We began with a helical minibinder of 63 residues, for which the modelling found no dependable resting place on its target, an (S)-ureidoglycine aminohydrolase cupin domain-containing protein from Actinomycetes.

The target sequence: MNVIHNVAEITWPEPAEIAADRVTSGSPTASTLTLHSTKAAEFGLWYSTPGAFTTNHEGYEEYFHVIEGEGELVRDDGSRIPLIAGTTVYLEAGWRGRWVIRKTIIKSYTTVVGV

The starting binder: SDKEYIALAKRLVEEMKGMSYAERVDAAKEVIADALRKGGNHANSPEAVEAIRMLKKAVEANQ

Predicted complex (target, then binder):
């Protein structure tokens, strides 16, 4: 059983810069704390500092909840999904777009492999 | 490395020609899960994305 009562209790692994070929603005850094993995799923916590970068969910779907921070997901058609504390999002396998982060976002997530 | 995923995908696509649909799905899922763990969630590299697309196509192909 893995229990974290609040964000101050999180011990983040060493953060890394988002890969330069994905970055469209700023110098975002991120860290992932994996709480549990199965063959088909991963459950964890993630943050990224401000910036913008692409993402591609080829091969997996994701369910996430924004714990804190502020930003948007931007779809390929330019439409935007606001992200604030309390936002819950489902992204189907193959979803792609980009993150635009204005205040460091912390999220709780589950990814599920889907062929 | 991400280059290794392309090489792995090419080998696995050939092996899938002798597999059932269920076996192909299982093999693809294991590669995808490994890529997610090593690349960090949300952060599949272009090479990992390409490898995953190759595997998905092979899973759906008739043998």
């Amino acid at each position: 059983m893995n229990v974290i009562h609040n964000v101050a209790e999180i011990t983040w692994p060493e953060p890394a810069e988002i890969a330069a070929d994905r970055v469209t603005s700023g110098s975002p850094t991120a860290s992932t704390l994996t709480l549990h993995s199965t063959k088909a799923a991963e459950f964890g916590l993630w943050y990224s500092t401000p910036g913008a970068f692409t993402t591609n969910h080829e091969g997996y779907e994701e369910y996430f909840h924004v714990i804190e921070g502020e930003g948007e997901l931007v779809r390929d058609d330019g439409s935007r999904i606001p992200l604030i504390a309390g936002t819950t999002v489902y992204l189907e396998a193959g979803w792609r777009g980009r993150w635009v982060i204005r205040k460091t976002i912390i999220k709780s997530y589950t990814t599920v492999v889907g062929v | 490395s991400d280059k290794e995923y392309i090489a792995l995908a090419k080998r696995l696509v050939e092996e899938m020609k002798g597999m059932s649909y269920a076996e192909r799905v299982d093999a693809a899922k294991e590669v995808i899960a490994d890529a997610l763990r090593k690349g960090g969630n949300h952060a599949n590299s272009p090479e990992a994305v390409e490898a995953i697309r190759m595997l998905k196509k092979a899973v759906e192909a008739n043998q």

However plausible they seem, the structures and binding effects that follow were all computed, never measured. Each step mutated the best binder so far, which we'll call the baseline.

## Step 1: Lys29 and Ile32

On helix 2, we took Lys29 to Arg and Ile32 to Val; neither had any contacts we could trust. The variant was predicted to outperform the starting design by a wide margin, and it became the baseline.

Arg29 lay against the target's Val113 and Val115 and hydrogen-bonded to their backbones, while Val32 nestled against target Gly59 and Val113. Together they probably anchored helix 2 beside the target's C-terminus.

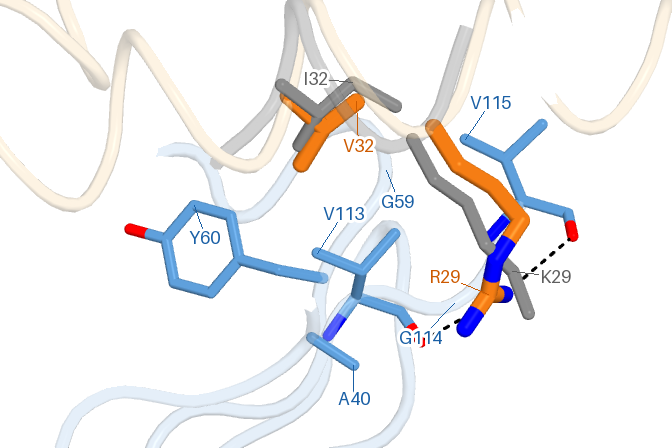
Lys29 to Arg and Ile32 to Val near target Gly59, Val113 and Val115, with old side chains gray, new ones orange and target residues blue. Dashes in these pictures mark polar contacts in a single prediction; some don't hold up in repeat predictions, and the text doesn't count them.

## Step 2: Ala28

Next came Ala28 to Val, where the alanine only grazed target Val115. Compared with the baseline, this binder showed a gain in predicted affinity, so we kept it.

Val28 now sat snugly against that valine. The added hydrophobic contact apparently outweighed the loss of Arg29's hydrogen bond to target Val113.

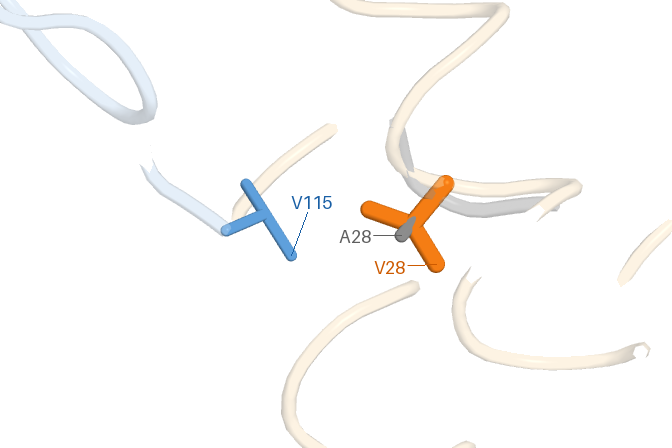
Ala28 to Val beside target Val115.

## Step 3: Gly40 and Pro46

We took Gly40 to Thr on helix 3 and Pro46 to His on helix 4; they had brushed target Arg22 and Asp21, respectively. Modelled binding deteriorated sharply, and the baseline stayed.

The binder sat differently, with His46 hydrogen-bonded to target Lys39 and Thr40 lacking a lasting partner. Losing proline's rigidity may have contributed, but we couldn't separate the mutations.

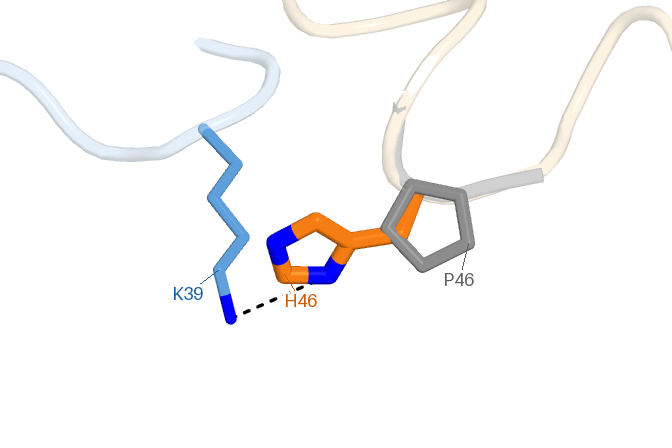
Pro46 to His near target Lys39, with the old binder overlaid on the variant's pose.

## Step 4: Asn41 and Val59

This step paired Asn41 to Asp with Val59 to Ile. Asn41 had hydrogen-bonded to target Arg22 and the backbone of Glu17 and Ala19, while Val59 had no regular contact. The variant was expected to associate far less readily than the baseline, and we dropped it.

No reliable arrangement emerged. Aspartate lacks asparagine's donor amide, so those backbone bonds were a possible casualty.

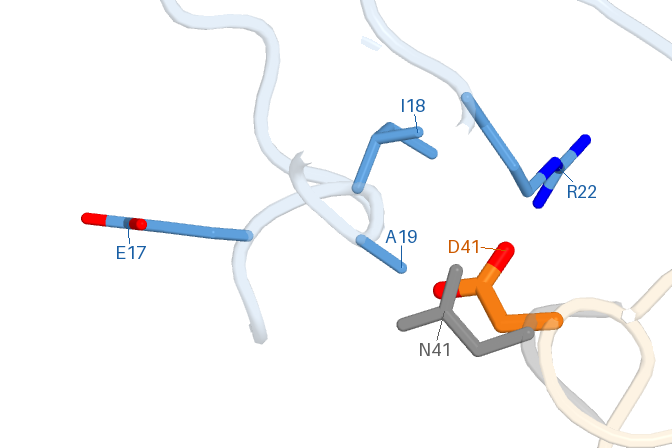
Asn41 to Asp, placed on the baseline's pose, near target Glu17, Ile18, Ala19 and Arg22.

## Step 5: Asp34

Asp34 to Glu lengthened a helix 2 side chain that had no consistent partner on the target. Binding was predicted to be much poorer, so Asp34 remained.

The binder no longer settled convincingly anywhere. The contacts didn't explain why.

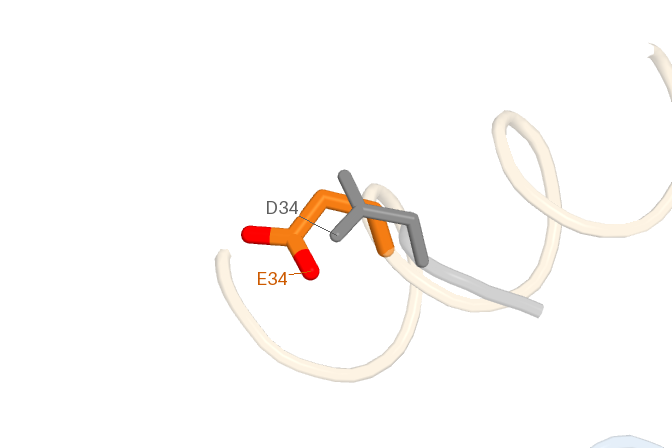
Asp34 to Glu, with no target residue close enough to draw.

## Step 6: Leu36 and Lys56

We then tried Leu36 to Ile with Lys56 to Leu. Leu36 had rested on target Tyr60 and Thr111; Lys56, on helix 4, had salt-bridged to target Glu58 and touched Val115. The baseline remained by far the better predicted binder.

The variant's placement was uncertain. Isoleucine's branching near the backbone may have spoiled the fit, and leucine could not supply a salt bridge.

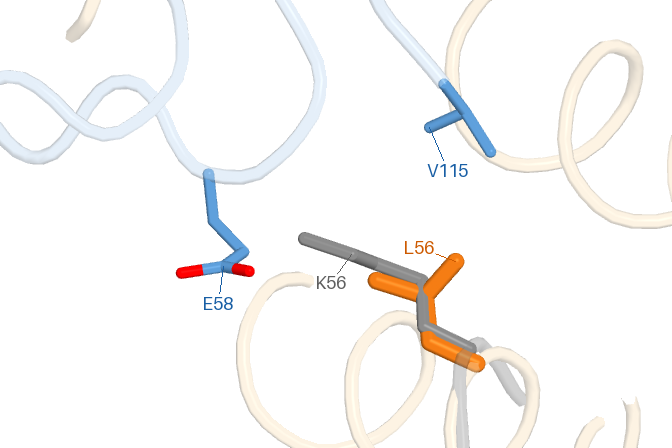
Lys56 to Leu, placed on the baseline's pose, near target Glu58 and Val115.

## Step 7: Asn41

What about Asn41 to Asp alone, replacing the amide that held target Glu17, Ala19 and Arg22? Against the baseline, it showed a large loss of computed affinity and was set aside.

Asp41 formed a salt bridge with target Arg22 but let go of the neighbouring loop. Here, the charge pair seemingly couldn't repay the lost backbone bonds and packing.

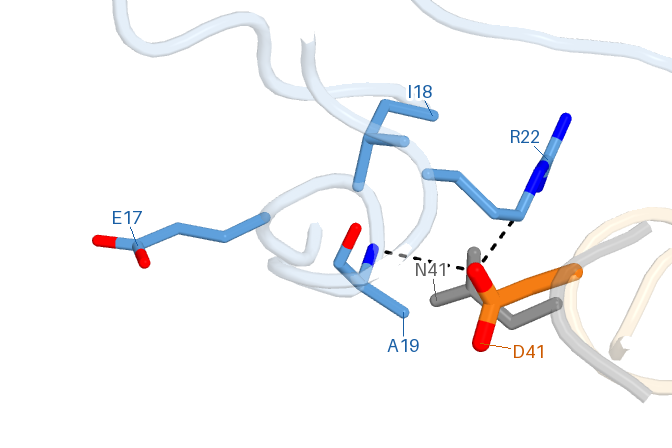
Asn41 to Asp beside target Glu17, Ile18, Ala19 and Arg22.

## Step 8: Gly40

Gly40 to Trp put the largest side chain where glycine had just skimmed target Arg22. Predicted binding fell steeply, and the baseline stood.

The binder shifted, leaving Trp40 in faint contact with target Val113. Presumably the earlier arrangement had no room for the ring.

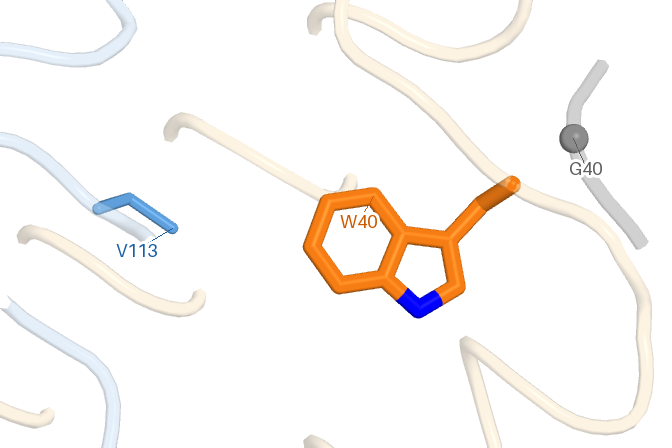
Gly40 to Trp near target Val113, with the old binder overlaid on the variant's pose.

## Step 9: Val25 and Lys56

Here we combined Val25 to Glu with Lys56 to Leu. Val25 had lightly touched target Val115, and Lys56 had paired with target Glu58. Binding was expected to be far poorer, so neither was kept.

Glu25 still only grazed its neighbour, and Leu56 leaned on target Glu58 and Val115 without a salt bridge. That missing attraction was a likely cause, though the new acid may also have mattered.

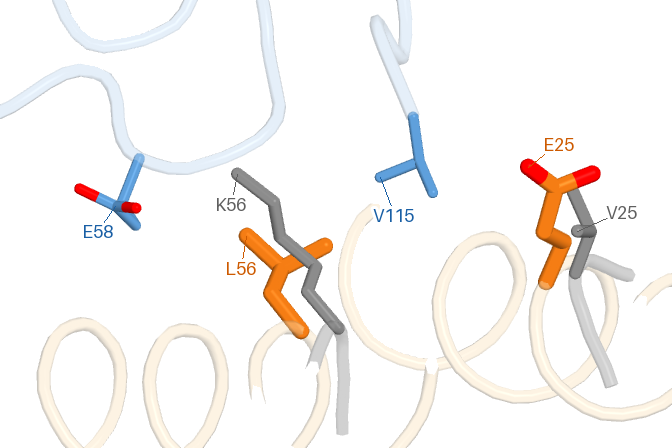
Lys56 to Leu and Val25 to Glu near target Glu58 and Val115.

## Step 10: Arg37 and Asn44

We took Arg37 to Pro and Asn44 to His. Arg37 had lain against target Glu42, while Asn44, on helix 3, had hydrogen-bonded to target Thr55, Tyr60 and the backbone of Asn56. The baseline kept its place as much the stronger predicted binder.

No trustworthy complex formed. Proline could have disrupted helix 2, and histidine may not have fitted asparagine's network.

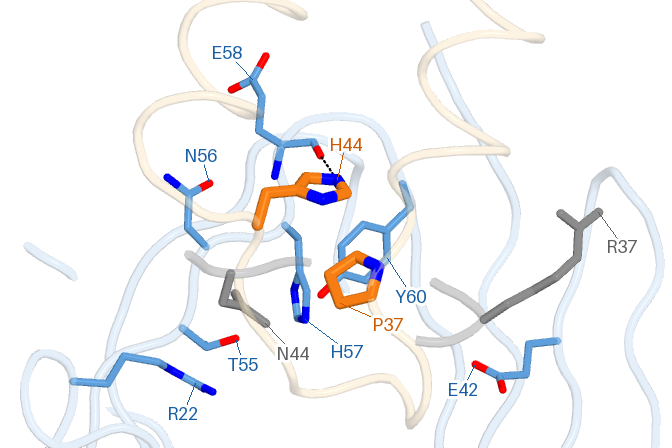
Asn44 to His and Arg37 to Pro among target residues including Glu42, Thr55, Asn56 and Tyr60.

## Step 11: Arg37 and Arg53

Arg37 to Glu came with Arg53 to His. The first arginine had touched target Glu42; the second, on helix 4, had salt-bridged to target Glu58, close to Arg96. This binder showed a large drop in predicted affinity and was discarded.

It found no clear placement, perhaps because both mutations withdrew positive charge from beside target acids.

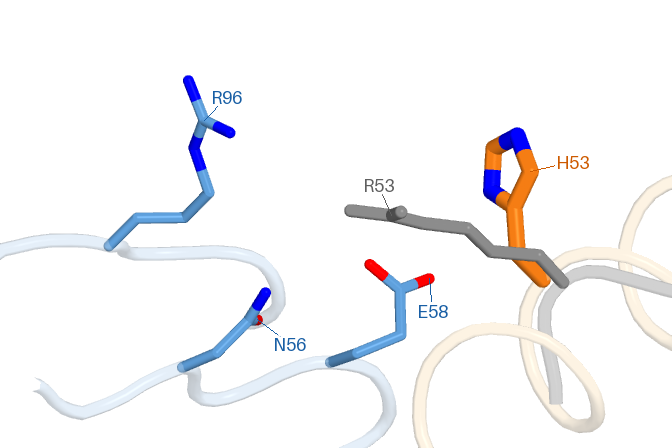
Arg53 to His near target Asn56, Glu58 and Arg96.

## Step 12: Asn44

Asn44 to Thr shortened the side chain nestled among target Arg22, Thr55, Asn56 and Tyr60. Computed binding deteriorated greatly versus the baseline, and Asn44 stayed.

The model could not position this binder reliably. Threonine is polar too, but probably lacked the amide's reach and geometry.

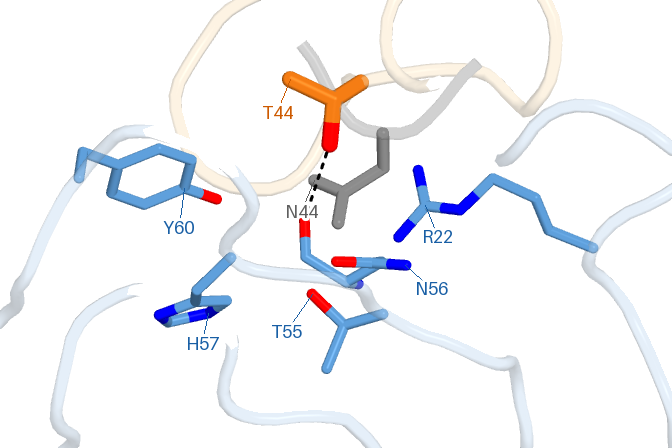
Asn44 to Thr among target Arg22, Thr55, Asn56, His57 and Tyr60.

## Step 13: Gly40 and Asn41

Now Gly40 to Thr joined Asn41 to Asp. Glycine had brushed target Arg22, and asparagine had held that arginine and the adjacent loop. Binding was predicted to be better, and this became the baseline.

Asp41 salt-bridged to target Arg22 and hydrogen-bonded to Trp46, while Thr40 lightly met target Trp46, Tyr60, Tyr109 and Thr111. The binder's Arg37 also gained a hydrogen bond to the backbone of target Thr38. Recall that Asp41 alone had fared badly: threonine may have seated it where it could reach a second partner.

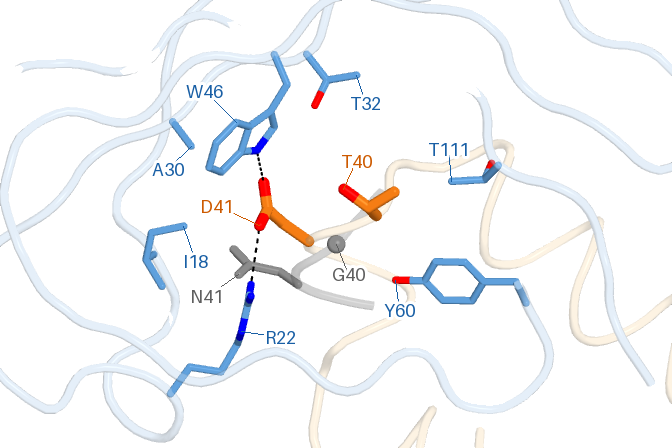
Asn41 to Asp and Gly40 to Thr among target residues including Arg22, Trp46, Tyr60 and Thr111.

## Step 14: Val28 and Arg29

We tried Val28 to Trp with Arg29 to Lys. Both had rested on target Val115, with Arg29 also bonding to its backbone and touching target Val113. The baseline was predicted to remain the better binder.

Trp28 moved onto target Gly59 and Gly114, and Lys29 kept only target Val113. The binder's Lys56 salt bridge was among the losses elsewhere, suggesting that the disturbance had spread.

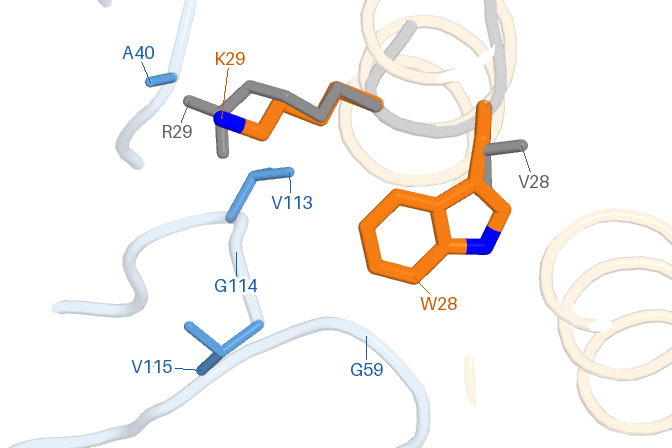
Arg29 to Lys and Val28 to Trp near target Gly59, Val113, Gly114 and Val115.

## Step 15: Asn44 and Lys56

Asn44 to Leu and Lys56 to Trp replaced the partners of target Thr55, Asn56, Tyr60 and Glu58. Compared with the baseline, modelled affinity was far lower, and we kept neither.

Leu44 lay against target Glu58 and Tyr60, Trp56 scarcely reached target Gly59, and helix 2 slipped off target Val115 despite gaining other contacts. Hydrophobic bulk apparently couldn't replace the polar interactions.

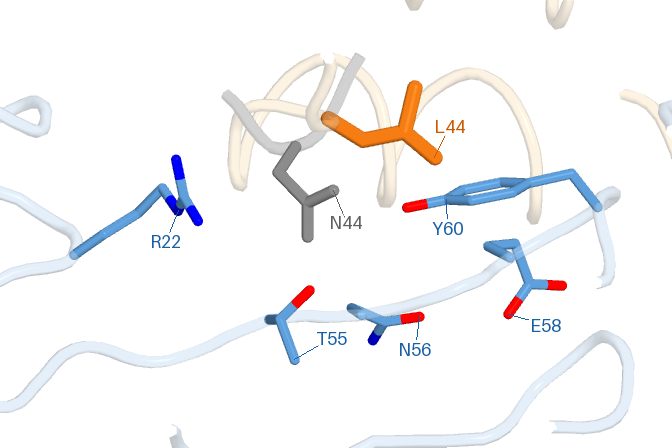
Asn44 to Leu among target Arg22, Thr55, Asn56, Glu58 and Tyr60.

## Step 16: Arg29

Arg29 to Tyr changed the residue that covered target Val113 and Val115 and bonded to the latter's backbone. Predicted binding declined, so Arg29 stayed.

Tyr29 covered both valines and added target Ala40, but the hydrogen bond vanished, as did Arg37's to target Thr38. Those bonds seemed worth more than the extra packing.

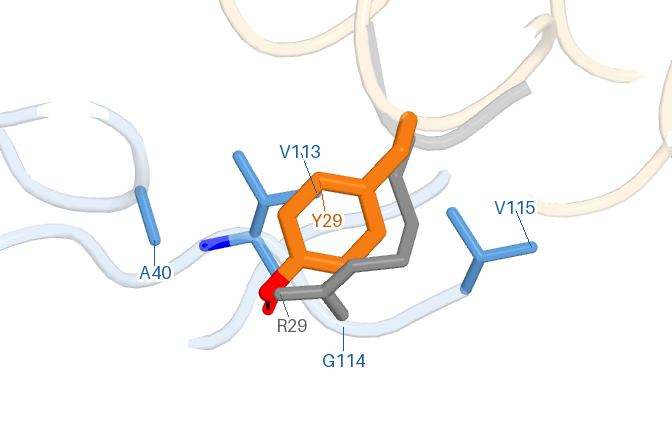
Arg29 to Tyr near target Ala40, Val113, Gly114 and Val115.

## What the predictions favored

The best design came from step 13 and was predicted to bind far better than the start, through a confidently modelled interface. It carried Ala28 to Val, Lys29 to Arg, Ile32 to Val, Gly40 to Thr and Asn41 to Asp.

Its sequence: SDKEYIALAKRLVEEMKGMSYAERVDAVREVVADALRKGTDHANSPEAVEAIRMLKKAVEANQ

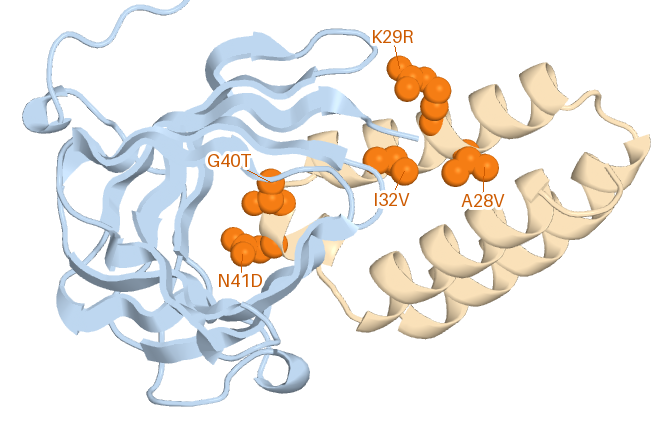
The final complex, with the target pale blue, the binder pale orange and the mutated side chains as orange spheres.

So what did this target want? On binder helix 2, the predictions favored compact hydrophobic residues at 28 and 32 against the target's C-terminal valines, leucine at 36 against target Tyr60 and Thr111, and arginines at 29 and 37 to reach the target's backbone. On helix 3, they favored asparagine at 44 for its hydrogen bonds, and aspartate at 41 only alongside threonine at 40. On helix 4, they favored positive charges at 53 and 56 around target Glu58, with the binder's Val49 and Ile52 packed beside it.

They argued against aromatic bulk at 29 or 40, replacing Asn44, and, for unexplained reasons, glutamate at 34. Tryptophan at 28 and losing the charges at 37, 53 or 56 also looked unfavorable, though those were only tried alongside other mutations.